Designing a minibinder against an Enterobacterales lipoprotein

The surface that this binder covers is a stretch of β-strands and neighbouring loops on a lipoprotein from Enterobacterales. It offers a strand edge, aromatic and aliphatic side chains, and a scattering of charges. The binder, a 63-residue miniprotein, meets it with its first helix and its second strand.

Target sequence: MTINVKKHTPIFLCSVLMFSCPGSNVVFAQGKPSILTKQDFSVQIKDQPVALGDRWTPDIARKIGVPVEGSFTGEVPFDGVRYKFFQHQNAGVEIFTSNLWWDKAERSVDDYIVSQITLTAEDFSTPRGVHVGSTRKELNSAYGTGEVENDAGEQWITYEVDKKLLSFEIKGDNVIKITMNYNNDSQE

Starting binder sequence: EETVKYIRVRGRLTRDELISLYFYYLWRYQSRADDDDEVTITAEVYPLPGGDQLVVFRIERRR

Here is the predicted structure of the unmutated complex.
Amino acid sequence: MTINVKKHTPIFLCSVLMFSCPGSNVVFAQGKPSILTKQDFSVQIKDQPVALGDRWTPDIARKIGVPVEGSFTGEVPFDGVRYKFFQHQNAGVEIFTSNLWWDKAERSVDDYIVSQITLTAEDFSTPRGVHVGSTRKELNSAYGTGEVENDAGEQWITYEVDKKLLSFEIKGDNVIKITMNYNNDSQE
Amino acid sequence: EETVKYIRVRGRLTRDELISLYFYYLWRYQSRADDDDEVTITAEVYPLPGGDQLVVFRIERRR
């Protein structure tokens, strides 16, 4: 199979609009987008904080109860370096690790960081208290209006700051998945 | 069982764009992992005339 695909930047749907119509008395409710900070890209797992970009070590894996040896999930080459990705998962926690950006820190190409956190169990809350099972209302109260994407009956609500994404998958009225990852596209 | 799919991308991709495509394809193919399928995604880059590149993503799903 061959697909001719142009380069593209991920695009989020923005539907935050306000209609004000004095005579009709129909007003669309809206929330303001929340301002996220670095702290919003972390989670406590068994009393161990894990944040996007943290240096990955066997000790962290043991403390949060995921396998120390990750499952290889792939690699991509760039400029003579192979960027490798591993998944470490147990009990509704998925930690992806990679040697991303070793050259922008005092790390070697063999040193890994947390490149994605995915939560599918109700036991884990974001710093603002949202967890799998939270309602749309609870999500909106904690984070405000996010960027909404609907695709094939799946809805994602996403918040972005400084090339980091916090995303919530919604089914019906409830959060069913929480993802923290990097938006690695160009600034365009 | 194993299935393999190839996706070909032509153009000059930055490091960040390649990594973004990796995560996008991982998400697309793992989101249907209702039976503990293992998904592996690897890329190879082939030079083309005129400075373009052909990037081939190999997506392997193993049960």

Every structure and every change in binding described here is computed, and none is measured. Each mutant is made from the best design so far, the incumbent, and is compared with it. Substitutions are always in the binder.

1. Problem: With F23→P in the helix and I41→L in the second strand, would the binder be predicted to hold the target more firmly? Solution: No, far less firmly. In the starting design, binder F23 rests against target F85, and the backbone of binder I41 hydrogen-bonds to that of target T73 and E75. The mutant cannot be placed on the target with any confidence. Proline lacks the amide hydrogen that a helix needs, which makes it a natural suspect, but the effects of the two substitutions cannot be separated. The starting design remains the incumbent.

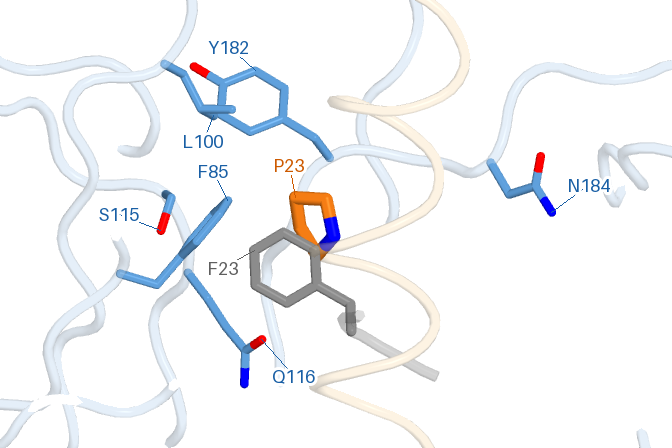
The F23→P site, with the old side chain in gray, the new one in orange, and target residues including F85, L100 and Q116 in blue. Only one of the repeated predictions is pictured each time, with dashes for its possible hydrogen bonds; some don't hold up in repeat predictions, and the text doesn't count them.

2. Problem: True or false: R12→H, in a binder loop, would boost predicted affinity. Solution: False; it stays about level. Neither the arginine nor the histidine keeps a steady contact with the target, so there seems to be little to gain or lose. The binder shifts and its T40 comes against target T73, with no clear benefit. R12 stays.

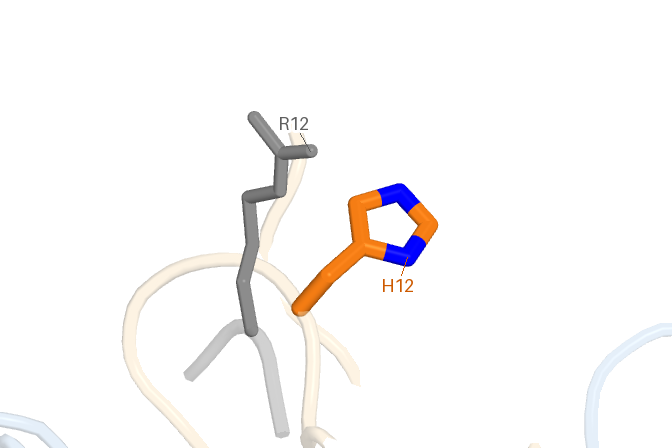
The R12→H site, with no target residue near enough to be drawn.

3. Problem: Does the I41→V mutant outperform the incumbent in modelled binding? Solution: Yes, by a wide margin. Valine keeps the backbone hydrogen bonds from the second strand to target T73 and E75, but the binder settles differently. Its R12 gains a salt bridge to target D79, its L18 meets target P77, and its T40 meets target T73. Valine has the strand-friendly β-branch of isoleucine with one carbon fewer, and the smaller size may permit a better seating, though the residue's own contacts do not explain the gain. This mutant becomes the incumbent.

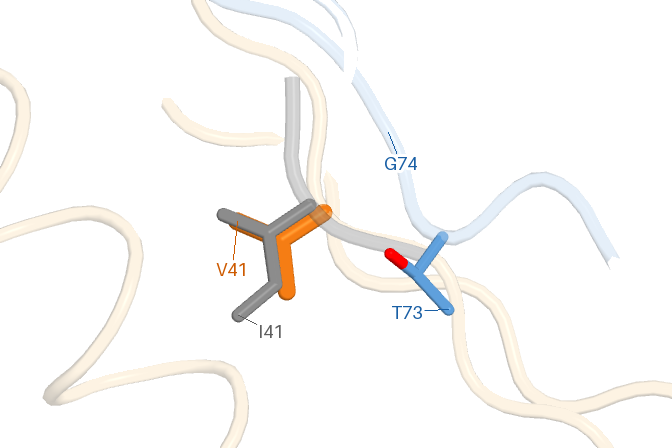
The I41→V substitution beside target T73 and G74.

4. Problem: Is A43→L, further along that strand, a predicted upgrade for binding? Solution: No, it is a downgrade. Like alanine, leucine makes backbone hydrogen bonds to target E75 and R82 and touches target V76, and it also reaches target P77. However, the binder moves, its L18 loses both V76 and P77, and its R12 loses the salt bridge to target D79. The larger side chain seems to win its contact at the helix's expense. A43 is kept.

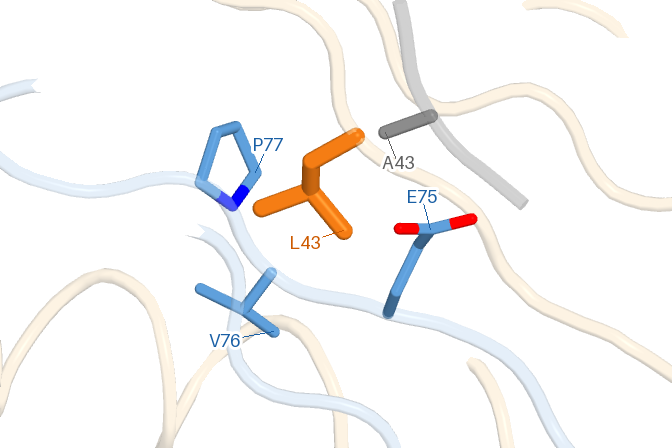
The A43→L substitution with target E75, V76 and P77.

5. Problem: Could T40→I, also in the second strand, weaken the interaction? Solution: Unlikely; binding is predicted to stay similar. Threonine lies against target T73, whereas isoleucine, in a shifted pose, lies against target F72. One contact replaces another, apparently an even trade, and the incumbent keeps T40.

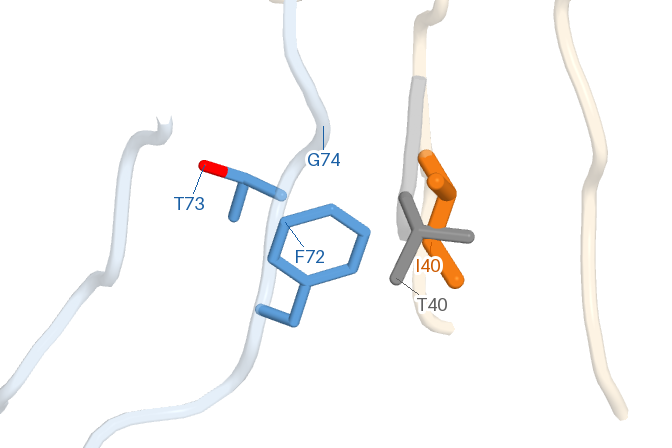
The T40→I substitution near target F72, T73 and G74.

6. Problem: Given Y22→N in the helix, would the binder be expected to grip the target more firmly? Solution: No, much less firmly. The tyrosine hydrogen-bonds to target T73, including its backbone, and nestles among target T73, G74, V76 and F85. Asparagine retains only the V76 contact. It is polar too, but probably too short to span the same distance, and it has no ring to cover the patch. The shifted binder brings its F23 to target F12 and its T42 to target E75 without making up the loss. Y22 stays.

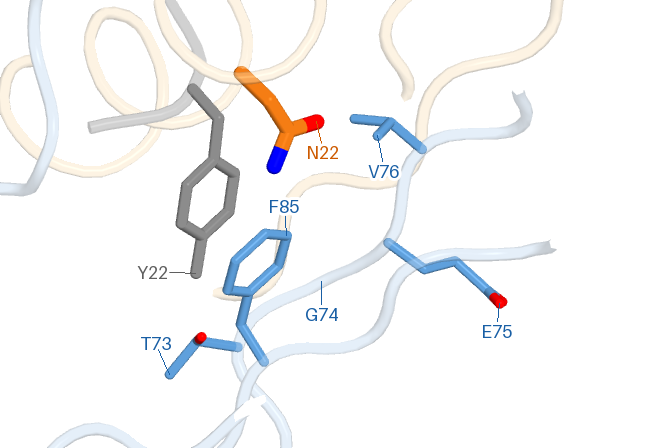
The Y22→N substitution among target T73, G74, E75, V76 and F85.

7. Problem: Does a mutant with Y22→L in the helix and V45→Y in the second strand outperform the incumbent in computed binding? Solution: No, it underperforms badly. Leucine touches target E75, V76 and F85 but gives up the hydrogen bonds to target T73. At binder position 45, a valine that only grazes target P77 becomes a tyrosine lying against target F78. Elsewhere, contacts form with target M1, F72 and E75, while binder R12, L18 and A43 lose target D79, P77 and V76 respectively. Losing Y22 is a plausible cause, given mutant 6, but V45→Y may share the blame. Neither is kept.

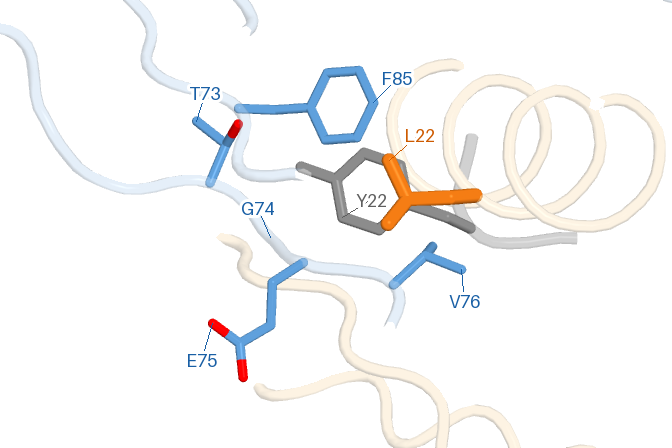
The Y22→L substitution with target T73, G74, E75, V76 and F85.

8. Problem: Is V4→I in the first strand, together with R15→L in the helix, an upgrade in predicted binding? Solution: Yes, it is an upgrade. Binder position 4 has no steady target contact before or after. Binder R15 lies against target F78 and Y83, hydrogen-bonds to Y83 and forms a salt bridge with target D103, but it also sits near the like charge of target K104. Leucine keeps just the contacts with the two rings. A nonpolar side chain may suit that patch, and relief from repulsion may offset the lost polar bonds, although V4→I could contribute through the binder's own fold. Both substitutions enter the incumbent.

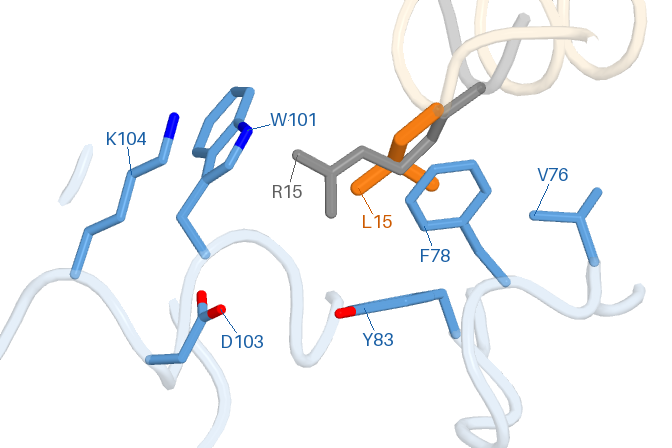
The R15→L substitution with target residues including F78, Y83, D103 and K104.

9. Problem: Could V41→R weaken the interaction? Solution: Yes, it is predicted to weaken it severely. Valine pairs its backbone with target T73 and E75, whereas the arginine mutant has no reliable docked arrangement whose contacts could be read. A long, charged side chain plausibly fits poorly where the two strands meet, in keeping with the earlier gain from a smaller residue here. V41 is retained.

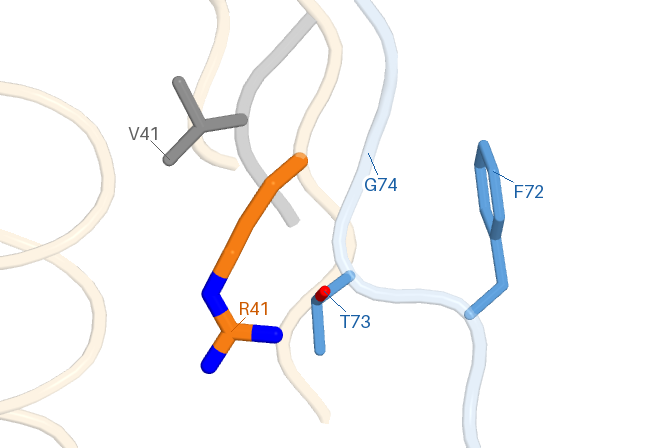
The V41→R mutant laid onto the incumbent's pose, beside target F72, T73 and G74.

10. Problem: With F23→S in the helix, would the modelled binder hold on more firmly? Solution: No, about as firmly as before. The phenylalanine sits against target F85 and F96, while serine merely brushes target P10 and L13. Those aromatic contacts look valuable, yet removing them costs little, which suggests that this ring carries much less of the interface than its neighbour, binder Y22. The incumbent keeps F23.

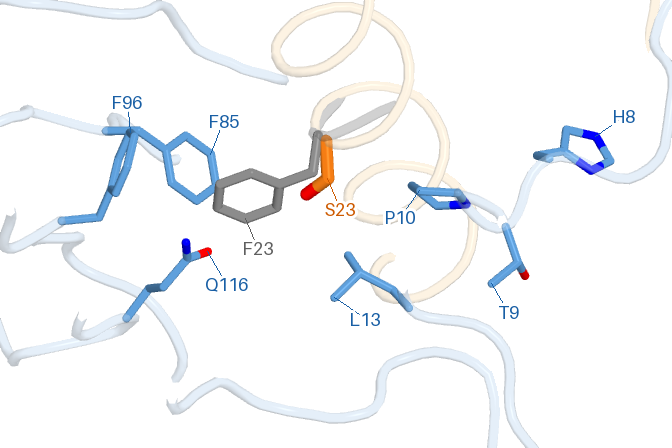
The F23→S substitution with target residues including P10, L13, F85 and F96.

11. Problem: True or false: Y22→M in the helix, with A43→V in the second strand, would raise the computed affinity. Solution: False; it falls sharply. Methionine covers target G74, E75, V76 and F85, but the hydrogen bonds to target T73 disappear. Valine keeps alanine's backbone bond to target E75 and its contact with V76, and adds target P77, while the binder shifts. Each substitution echoes an earlier setback, the loss of the tyrosine or extra bulk at position 43, so either or both may be responsible. Neither is carried forward.

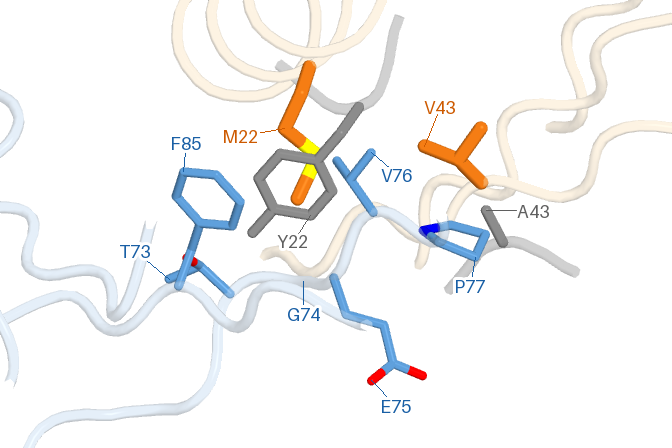
The Y22→M and A43→V substitutions with target T73 through P77 and F85.

12. Problem: Does the F23→M mutant outperform the incumbent in predicted binding? Solution: No, they perform alike. Methionine gives up the ring's contacts with target F85 and F96 and only skims target Q116. A flexible nonpolar residue thus fares much as the small polar serine does. This tolerance suggests that mutant 1 suffers from the proline, from I41→L or from both, rather than from the missing ring. F23 again stays.

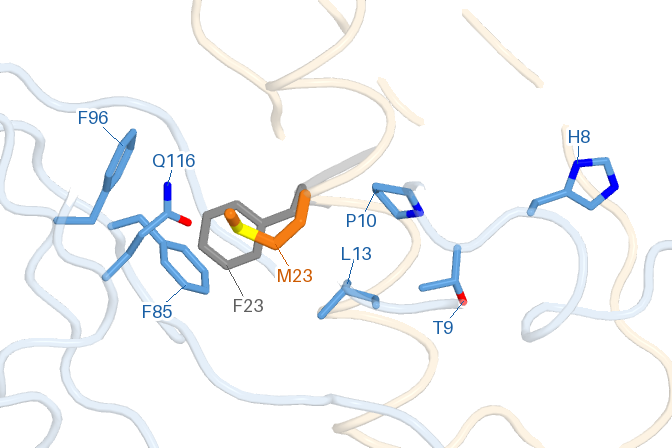
The F23→M substitution with target residues including F85, F96 and Q116.

13. Problem: Is Q30→L in the helix, paired with V39→L in the second strand, an upgrade in modelled binding? Solution: No, it is a steep downgrade. In the incumbent, binder Q30 hydrogen-bonds to target Q87, and binder V39 lightly touches target F72 and T73. No trustworthy pose emerges for the mutant. A leucine side chain cannot make glutamine's hydrogen bond, and leucine favors strands less than valine does, but which matters more is unresolved. Both substitutions are dropped.

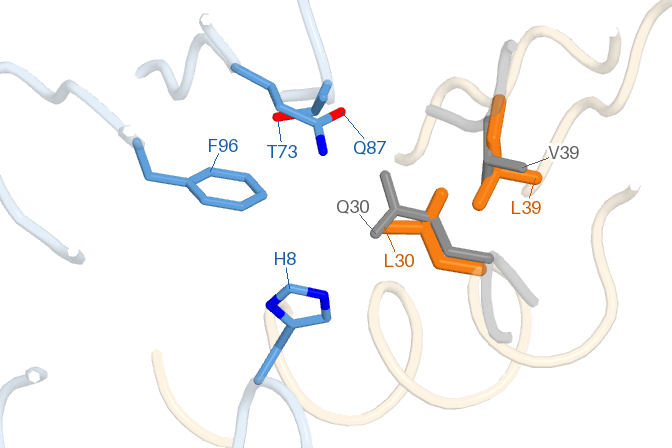
The mutant with Q30→L and V39→L laid onto the incumbent's pose, with target H8, T73, Q87 and F96.

14. Problem: Could V39→E, on its own, weaken the interaction? Solution: Yes, the prediction is that it does. Valine's glancing contacts with target F72 and T73 become one glancing contact with T73, too small a change to explain the result. Glutamate may support the binder's strand less well than a β-branched residue, an idea that would also fit the leucine in mutant 13. V39 remains.

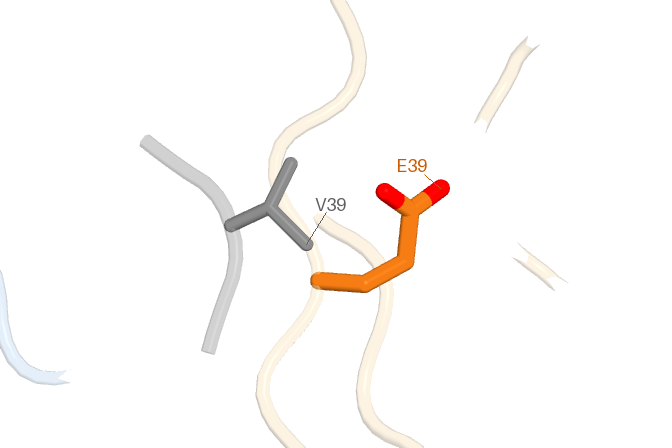
The V39→E site, with no target residue close enough to be shown.

15. Problem: With D16→N in the helix, would the binder be predicted to hold the target more firmly? Solution: Yes, more firmly. Aspartate only grazes target W101, N184 and S186, whereas asparagine settles against target N184 and D185. Binder L21 also gains a contact with target V5. The amide is about the size of the carboxylate but uncharged, which probably makes it an easier neighbour for the acidic D185. This mutant becomes the incumbent.

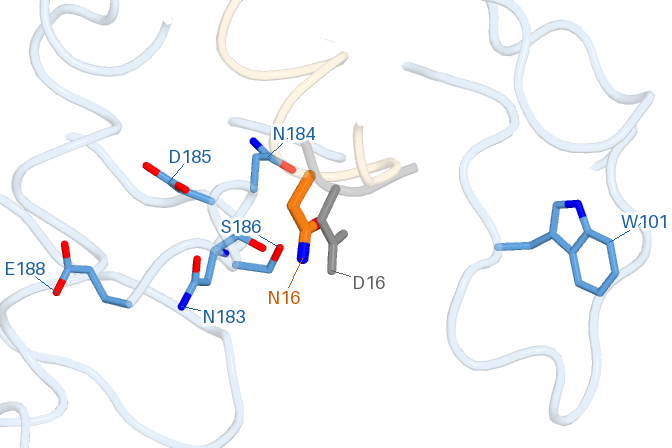
The D16→N substitution with target residues including W101, N184, D185 and S186.

The best design overall is mutant 15, which carries V4→I, R15→L, D16→N and I41→V. It is predicted to bind far better than the starting design, and its interface is modelled with confidence.

Final binder sequence: EETIKYIRVRGRLTLNELISLYFYYLWRYQSRADDDDEVTVTAEVYPLPGGDQLVVFRIERRR

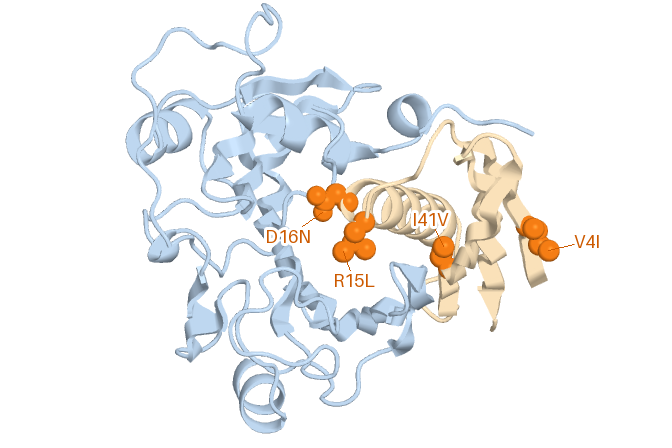
The whole final complex, with the target in pale blue, the binder in pale orange, and the side chains that differ from the start as orange spheres.

What, then, does this target want from a binder? The predictions favor a strand that pairs its backbone with target T73 and E75 and carries compact side chains there: valine at binder position 41 and alanine at 43. Valine is also preferred at 39, while 40 accepts threonine or isoleucine.

On the binder's helix, they favor tyrosine at 22, which both covers target V76 and F85 and hydrogen-bonds to target T73, and a neutral amide at 16, beside target D185. Leucine at 15, against target F78 and Y83, and glutamine at 30, bonded to target Q87, also appear suitable, though each is tested only alongside another substitution. Binder position 23 can do without its ring.

The predictions argue against arginine at binder position 41, added bulk at 43, glutamate at 39, replacing Y22 and, less certainly, proline within the helix. An extra contact at one position is worth having only if the rest of the interface holds.